# A minibinder for a bacterial RNA pyrophosphohydrolase

The target is a bacterial RNA pyrophosphohydrolase: MIDQNGYRLNVGIVLANKHGQLFWGKRVKACGWQFPQGGVNAYETLEETMFRELAEEVGLTEKDVNILATTKHWLHYKLPAHMRRPTQTPVCIGQKQKWFLLLLTESDDKINLNAVEKPEFNSWRWVKYWEPLKQVVYFKRDIYSRVLTEFEPIIKSKKASQTCSHIHK

The starting minibinder is: QKLELDEEEEEWLEEVIEEALVLADDNADPDESDSEIIARAYDAALAVARENGIDEEVLRAVFEAVLAQ

Predicted structure:
């Protein structure tokens, strides 16, 4: 779905495990590794889009994860001129993205890259929190930096909570 | 037209191609086939190659090498 300003609406997913590591997937069609992401369909909320992409690309459902955060603001990128299609209706000049931080609450065995006939990813691994920023395609680095910076305090808070228990009964 | 690239030029062209493939796929319409997406990425990379005086056969070779990764 493309908005009135020419931005395609998109959702991204930072999927963390209880150790603070992140899901990192290898693309089937294009080069490289990335976080799960996908376009917003007409009449979907952002959360509906996020869960549809999670199911299609990673094989997980809302019962397998907790939503820890969403990014506060739309994050934009513009298409370079050679990637724009001036005869497209509506004209697309770039994307705007909202990101969700998810915590996997089930076993890694629940991850299934083959949930749909045309998988997005053909391989995946857990990586250290900042590793994606080093590996992602260069034009996504600014968005990834902003997303991971916004989410880092929330991940650290969860790890601190998991290791700190002083109450007895 | 450039018929051969040095190492730095080839790395740059690989990045151009990689950008085009990722952007074309990320911004594909729902009914676009994989071959249509790849063709759009190729056309975009070709436009950049022409602006920089790079021969199309050089672009095609590097493009195919990137896809084979």
């Amino acid at each position: 779905m493309i908005d009135q300003n020419g931005y395609r609406l998109n959702v991204g997913i930072v999927l963390a495990n209880k150790h603070g590591q992140l899901f990192w997937g290898k693309r089937v069609k294009a080069c490289g590794w990335q976080f799960p992401q996908g376009g917003v369909n007409a009449y979907e909320t952002l959360e509906e889009t996020m869960f549809r992409e999670l199911a299609e690309e990673v094989g997980l459902t809302e019962k397998d994860v907790n939503i820890l955060a969403t990014t506060k603001h739309w994050l934009h990128y513009k298409l370079p001129a050679h990637m724009r299609r001036p005869t497209q209706t509506p004209v697309c000049i770039g994307q705007k993205q909202k990101w969700f931080l998810l915590l996997l609450t089930e076993s890694d065995d629940k991850i299934n890259l083959n949930a749909v006939e045309k998988p997005e990813f053909n391989s995946w691994r857990w990586v250290k929190y900042w590793e994606p920023l080093k590996q992602v395609v260069y034009f996504k680095r600014d968005i990834y930096s902003r997303v991971l910076t916004e989410f880092e305090p929330i991940i650290k808070s969860k790890k601190a909570s998991q290791t700190c228990s002083h109450i007895h009964k | 037209q450039k018929l051969e690239l040095d190492e730095e030029e080839e790395e740059w062209l690989e990045e151009v191609i990689e950008e085009a493939l990722v952007l074309a796929d990320d911004n594909a319409d729902p009914d676009e086939s994989d071959s249509e997406i790849i063709a759009r990425a190729y056309d975009a990379a070709l436009a950049v190659a022409r602006e920089n005086g790079i021969d199309e056969e050089v672009l095609r070779a590097v493009f195919e090498a990137v896809l084979a990764q």

All structures and binding effects here come from a computer model's assessment of the interface, and none is measured.

## Helix 1 and the adjoining loop

Trial 1 makes A24->W in binder helix 1, where the alanine only grazes target M83. The substitution is predicted to weaken binding greatly, and the starting design remains the incumbent, the best so far. The model cannot place the variant with confidence, perhaps because an indole ring needs more room than this position offers.

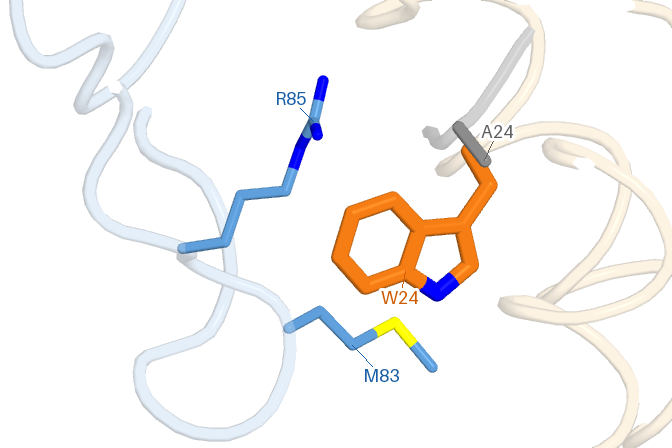
A24->W near target M83 and R85, with the old side chain in gray, the new one in orange and target residues in blue. Here and below, any dashes link polar atoms that lie close in one sampled model; some don't hold up in repeat predictions, and the text doesn't count them.

Trial 2 is D29->E + E32->I, both in the binder's loop. D29 forms salt bridges with target R8 and R85, and E32 also pairs with R85. By the model, the variant is less likely to bind, and it is dropped. E29 only brushes R85, while I32 makes no lasting contact. Losing the charge pairs probably explains this, though the two substitutions cannot be judged separately.

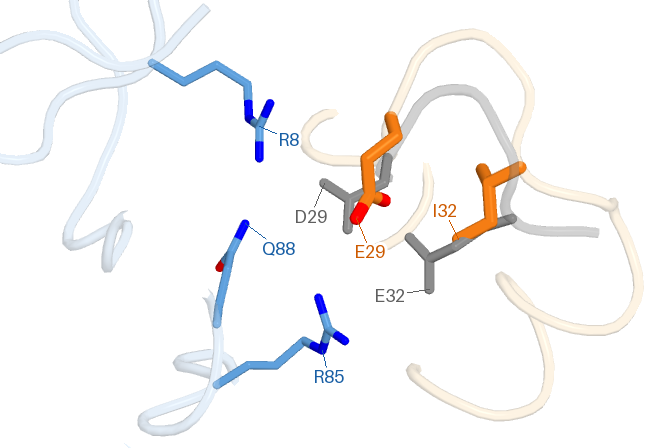
D29->E + E32->I beside target R8, R85 and Q88.

Trial 3 tests L21->M in helix 1, where the leucine just reaches target A30 and C31. This is predicted to stabilize the complex, and the variant becomes the incumbent. M21 rests against target K29 and C31, although binder A44 loses contact with target H82. The unbranched, flexible methionine may follow this target loop more closely than leucine can.

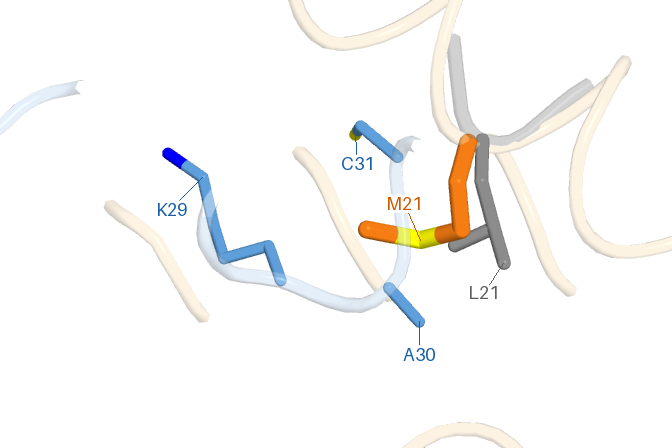
L21->M alongside target K29, A30 and C31.

## The polar contacts around target Q95 and R85

Trial 4 combines D26->W + R40->Y. Binder D26, in helix 1, forms salt bridges with target R27 and K140 and a backbone hydrogen bond with Q95. Binder R40, in helix 2, lies against the like-charged target R85. The pair is predicted to destabilize the complex severely and is set aside.

W26 keeps the backbone bond and touches target Q37, Y77, Q95, F139 and K140, but the salt bridges are gone. Y40 lies against target M83 and R85 and hydrogen-bonds to the M83 backbone. Binder N27 also loses its bonds to Y77 and R85. The new packing may not repay the lost polar contacts, but neither substitution is isolated.

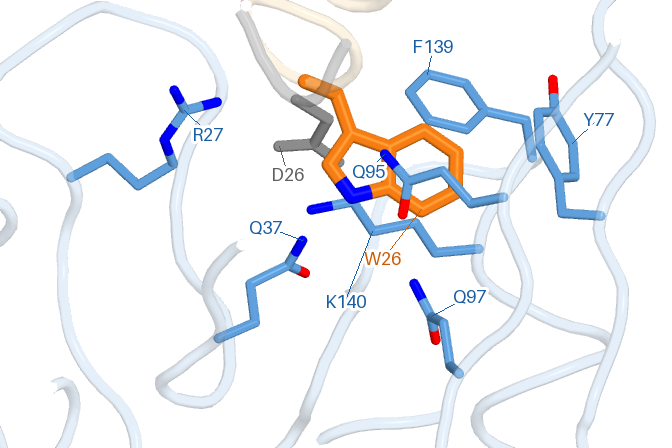
D26->W among target R27, Q37, Y77, Q95, F139 and K140.

Trial 5 changes that aspartate alone, with D26->S at the position bridging target R27 and K140. Predicted binding is far weaker, and D26 stays. No reliable bound arrangement emerges. Serine is small and polar but uncharged, which suggests that the negative charge matters between these basic residues.

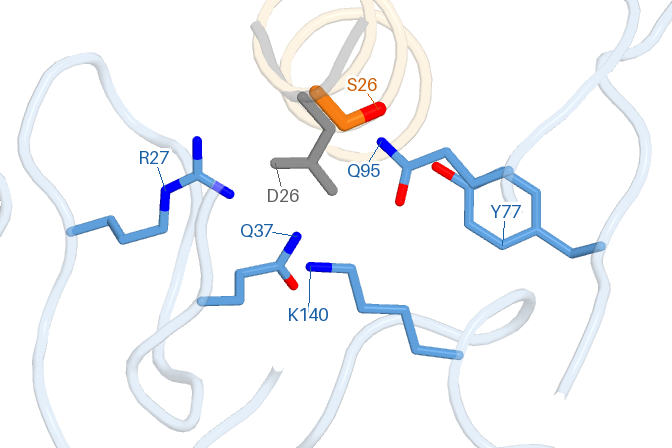
D26->S, overlaid on the earlier design's pose, near target R27, Q95 and K140.

Trial 6 moves along helix 1 to N27->L. The asparagine hydrogen-bonds to target Y77 and Q95, makes backbone hydrogen bonds with R8 and R85, and touches L79. The model finds the variant much less likely to bind, so N27 is retained. Its placement is uncertain, but leucine, though similar in size, has no amide group and presumably leaves Y77 and Q95 without their partner.

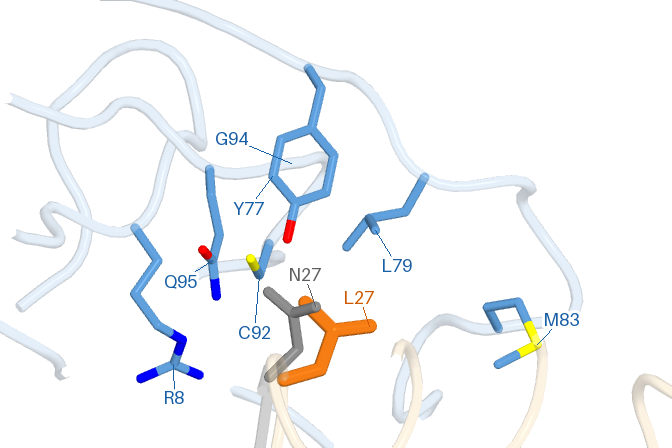
N27->L surrounded by target R8, Y77, L79 and Q95.

Trial 7 reverses a charge in the binder's loop with E32->R, replacing a glutamate paired with target R85. A large predicted loss of binding rules it out. The model settles on no dependable complex, plausibly because an attraction to R85 has become a repulsion.

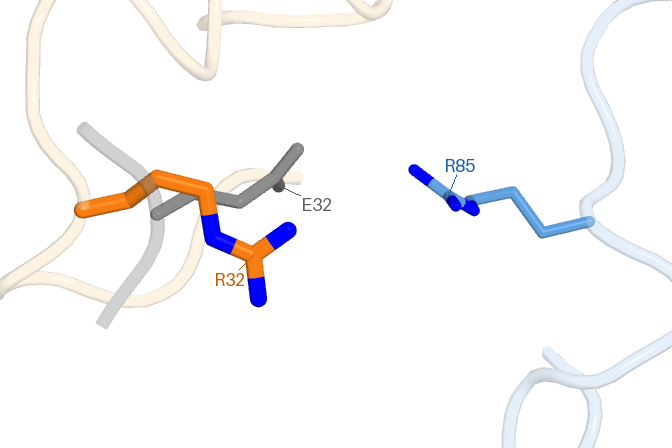
E32->R next to target R85.

## The nonpolar patch and the flanking charges

Trial 8 is L23->V in helix 1, where the leucine nestles against target P80, M83 and F139. This is predicted to weaken binding sharply, and the incumbent stands. The variant has no trustworthy bound structure. Valine is still hydrophobic, but it is shorter and less suited to a helix, so it may fail to fill this patch.

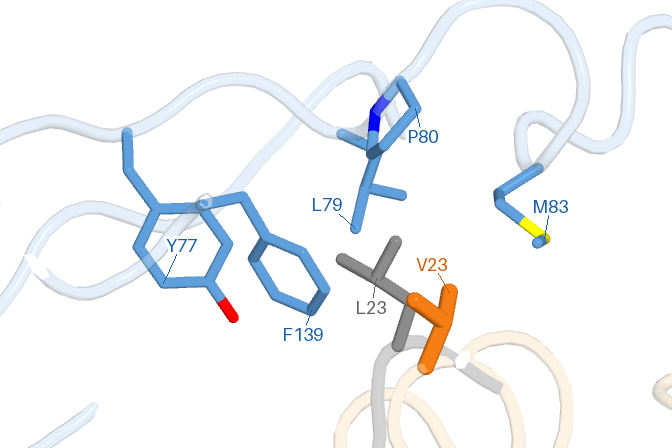
L23->V facing target Y77, L79, P80, M83 and F139.

Trial 9 pairs A28->I + I37->V. Binder A28, in the loop, lightly touches target R8 and R85, while I37 in helix 2 skims target K29. The variant is far less likely to bind, by the model, and is discarded. It cannot be positioned reliably, and such light contacts do not explain the loss. A disturbance of the binder's own packing is one possibility.

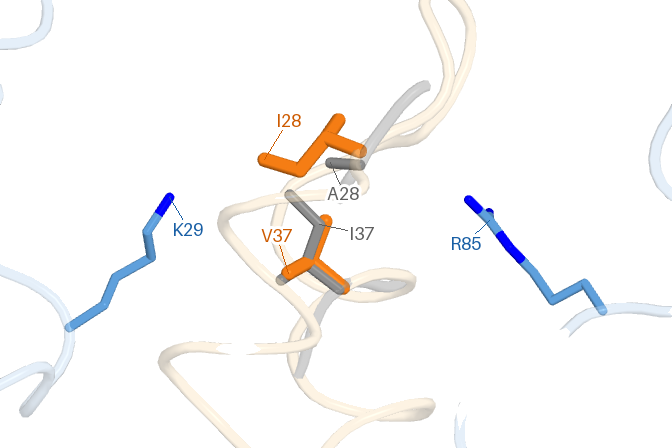
A28->I + I37->V, overlaid on the earlier design's pose, near target K29 and R85.

Trial 10 alters helix 2 with D34->M + R40->Q. Binder D34 forms a salt bridge with target K29, and R40 sits against target R85. Together they are predicted to destabilize the complex greatly, and neither is kept. M34 touches K29 without pairing charges, while Q40 hydrogen-bonds to R85. Elsewhere, binder M21 leaves K29, and binder N27 and D29 lose their bonds to R85. The lost salt bridges may outweigh any relief from removing a repulsion.

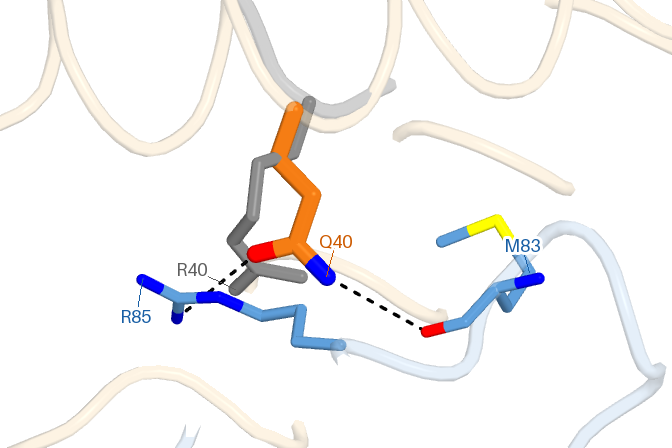
R40->Q beside target M83 and R85.

Trial 11 makes E19->K + L23->H in helix 1. Binder E19 lies against target Y138 and F139, and L23 against P80, M83 and F139. The model predicts much weaker binding, so the incumbent is unchanged. With no credible complex to inspect, either substitution could be responsible: histidine brings polarity to a greasy patch, and lysine adds positive charge near a basic surface.

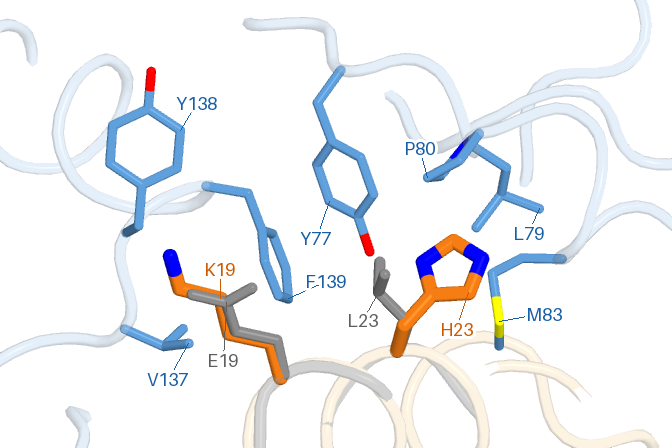
E19->K + L23->H, overlaid on the earlier design's pose, near target P80, M83, Y138 and F139.

Trial 12 tries D26->E, lengthening the binder side chain that pairs with target R27 and K140. The complex is predicted to be far less stable, and the aspartate stays. The model offers no firm placement even though the charge is preserved. Taken with the serine and tryptophan variants, this suggests that the site needs both a carboxylate and the short reach of aspartate.

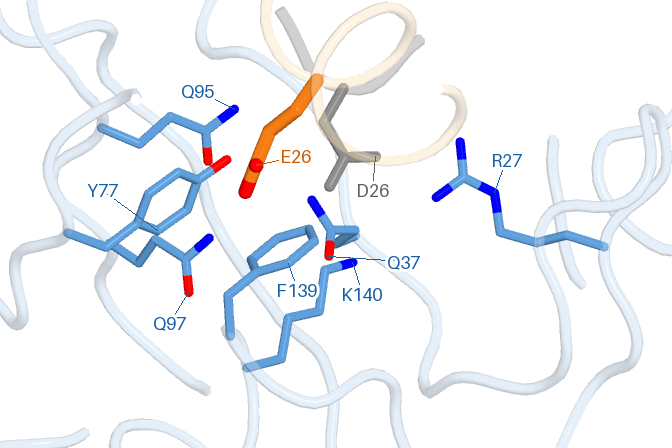
D26->E, overlaid on the earlier design's pose, among target R27, Q37, Q95 and K140.

Trial 13 introduces E32->F + A44->L. Binder E32 pairs with target R85, and A44 in helix 2 touches target M83. By the model, binding becomes much less likely, and both are dropped. The bound arrangement is unresolved. Phenylalanine gives up the salt bridge and leucine may crowd M83, but their shares of the loss are unknown.

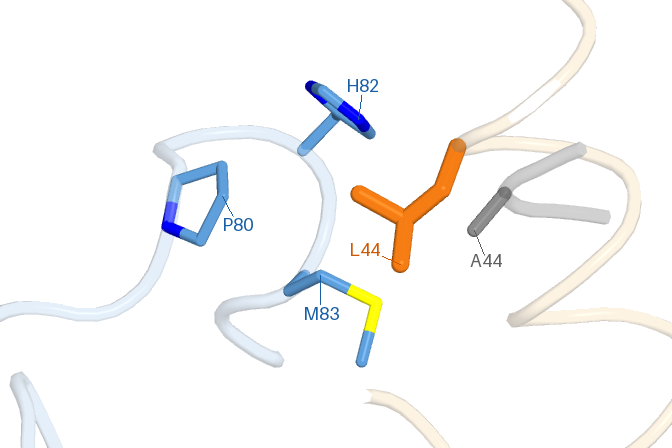
A44->L facing target P80, H82 and M83.

Trial 14 is E18->S + E32->R. Binder E18, in helix 1, rests against target C31, while E32 supplies the loop's salt bridge to R85. The pair is predicted to weaken binding heavily and is not carried forward. Again the model cannot place the binder securely. Since E32->R does comparable damage alone, little can be inferred about S18.

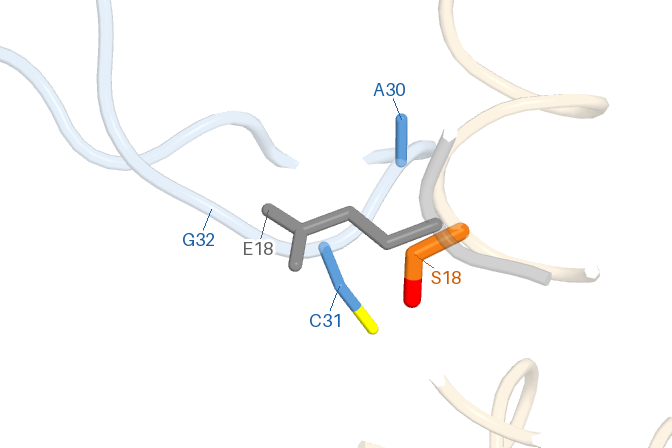
E18->S near target A30, C31 and G32.

Trial 15 makes D25->E + R40->E. Binder D25, in helix 1, forms salt bridges with target R27 and K29 while lying near the like-charged E120, and binder R40 adjoins target R85. The predicted complex is strongly destabilized, so the incumbent holds. Yet E25 keeps both bridges and adds a hydrogen bond to the backbone of target A30, and E40 pairs with R85. Binder M21 and V22 lose their contacts with K29 and C31, respectively, but the contacts overall do not explain so large a setback.

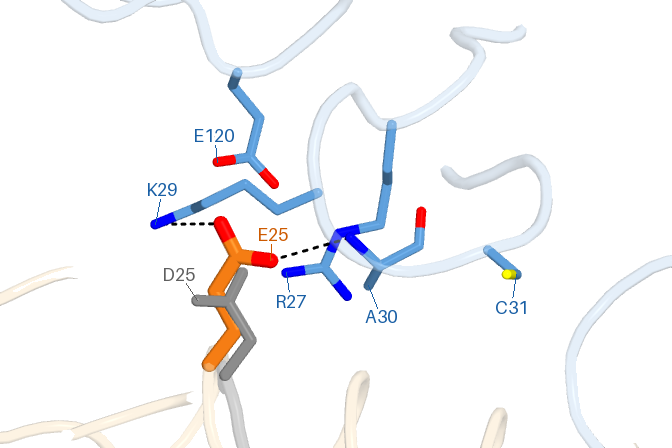
D25->E among target R27, K29, A30 and E120.

## The surface around target H82 and M83

Trial 16 tests R40->W alone, replacing the helix 2 arginine beside target R85. It is predicted to strengthen binding greatly and becomes the incumbent. W40 lies against target M83 and R85 and hydrogen-bonds to the M83 backbone. Binder A44 regains target H82, while binder M21, V22 and N27 give up contacts with K29, C31 and L79, respectively.

The indole probably helps by replacing a repulsion with a broad surface and a hydrogen-bond donor. Tyrosine makes similar contacts in trial 4, where D26->W may mask a benefit. Glutamine and glutamate also remove the repulsion, but they too come with another substitution.

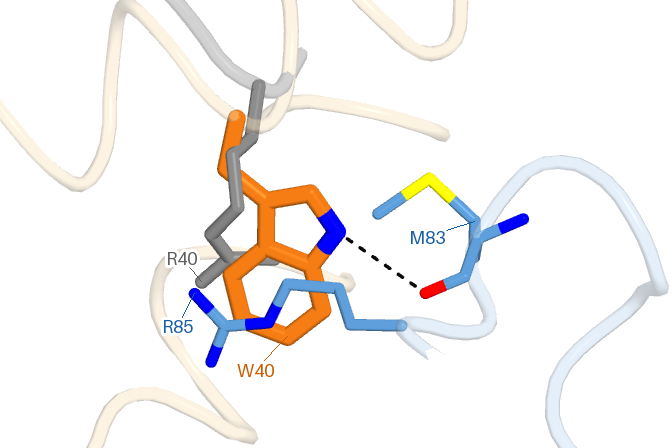
R40->W against target M83 and R85.

Trial 17 combines L23->Y + A44->G. In the incumbent, binder L23 contacts target Y77, L79, P80, M83 and F139, and binder A44 touches H82 and M83. The variant is more likely to bind, by the model, and takes over as incumbent. Y23 meets the same residues as leucine, while G44 only grazes H82 and M83. Binder A20 now touches M83, and binder D25 rests against target K29. A larger ring may fill the patch better, or glycine may let the helices settle closer, but neither can be credited alone.

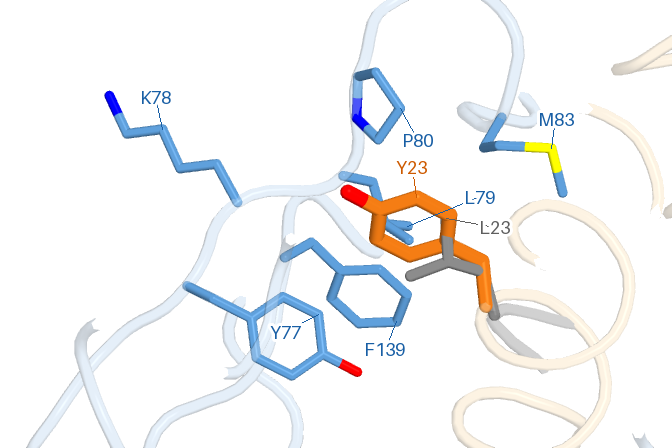
L23->Y among target Y77, L79, P80, M83 and F139.

Trial 18 makes G44->P, at the helix 2 glycine that lightly touches target H82 and M83. Binding is predicted to weaken greatly, and G44 stays. P44 makes fuller contact with both residues, but binder V48 loses its contact with H82. Proline lacks a backbone NH and tends to bend helices, so it may distort this one.

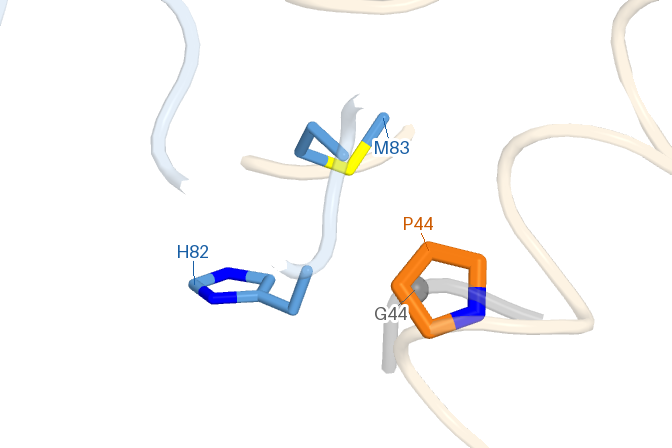
G44->P beside target H82 and M83.

## What this target wants from a binder

The best design comes from trial 17 and carries L21->M + L23->Y + R40->W + A44->G. Its interface is modelled with confidence, and it is predicted to bind far more strongly than the starting design.

Its sequence is: QKLELDEEEEEWLEEVIEEAMVYADDNADPDESDSEIIAWAYDGALAVARENGIDEEVLRAVFEAVLAQ

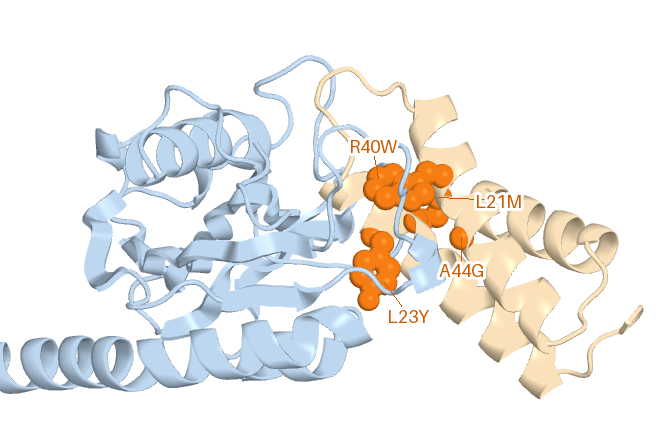
The whole final complex, with the target in pale blue, the binder in pale orange and side chains that differ from the start as orange spheres.

The predictions favor precisely placed polar groups against the target's basic residues. Binder position 26 wants aspartate for target R27 and K140, position 27 asparagine for Y77 and Q95, and position 32 glutamate for R85. Aspartates at binder positions 25, 29 and 34 pair with target R27, R8 and K29, respectively, and seem worth keeping, though none is tested alone.

For packing, the model favors tryptophan at binder position 40, against target M83 and R85, the largest gain from a single substitution. Position 23 suits leucine or tyrosine, the latter tested with glycine at 44, to cover the patch around target P80, M83 and F139. Position 44 appears best kept small. Methionine is favored at 21, although its contact with target K29 does not persist.

The predictions argue against tryptophan at binder position 24, valine at 23, leucine at 27, proline at 44, positive charge facing target R85, and even the conservative exchange of aspartate for glutamate at binder position 26.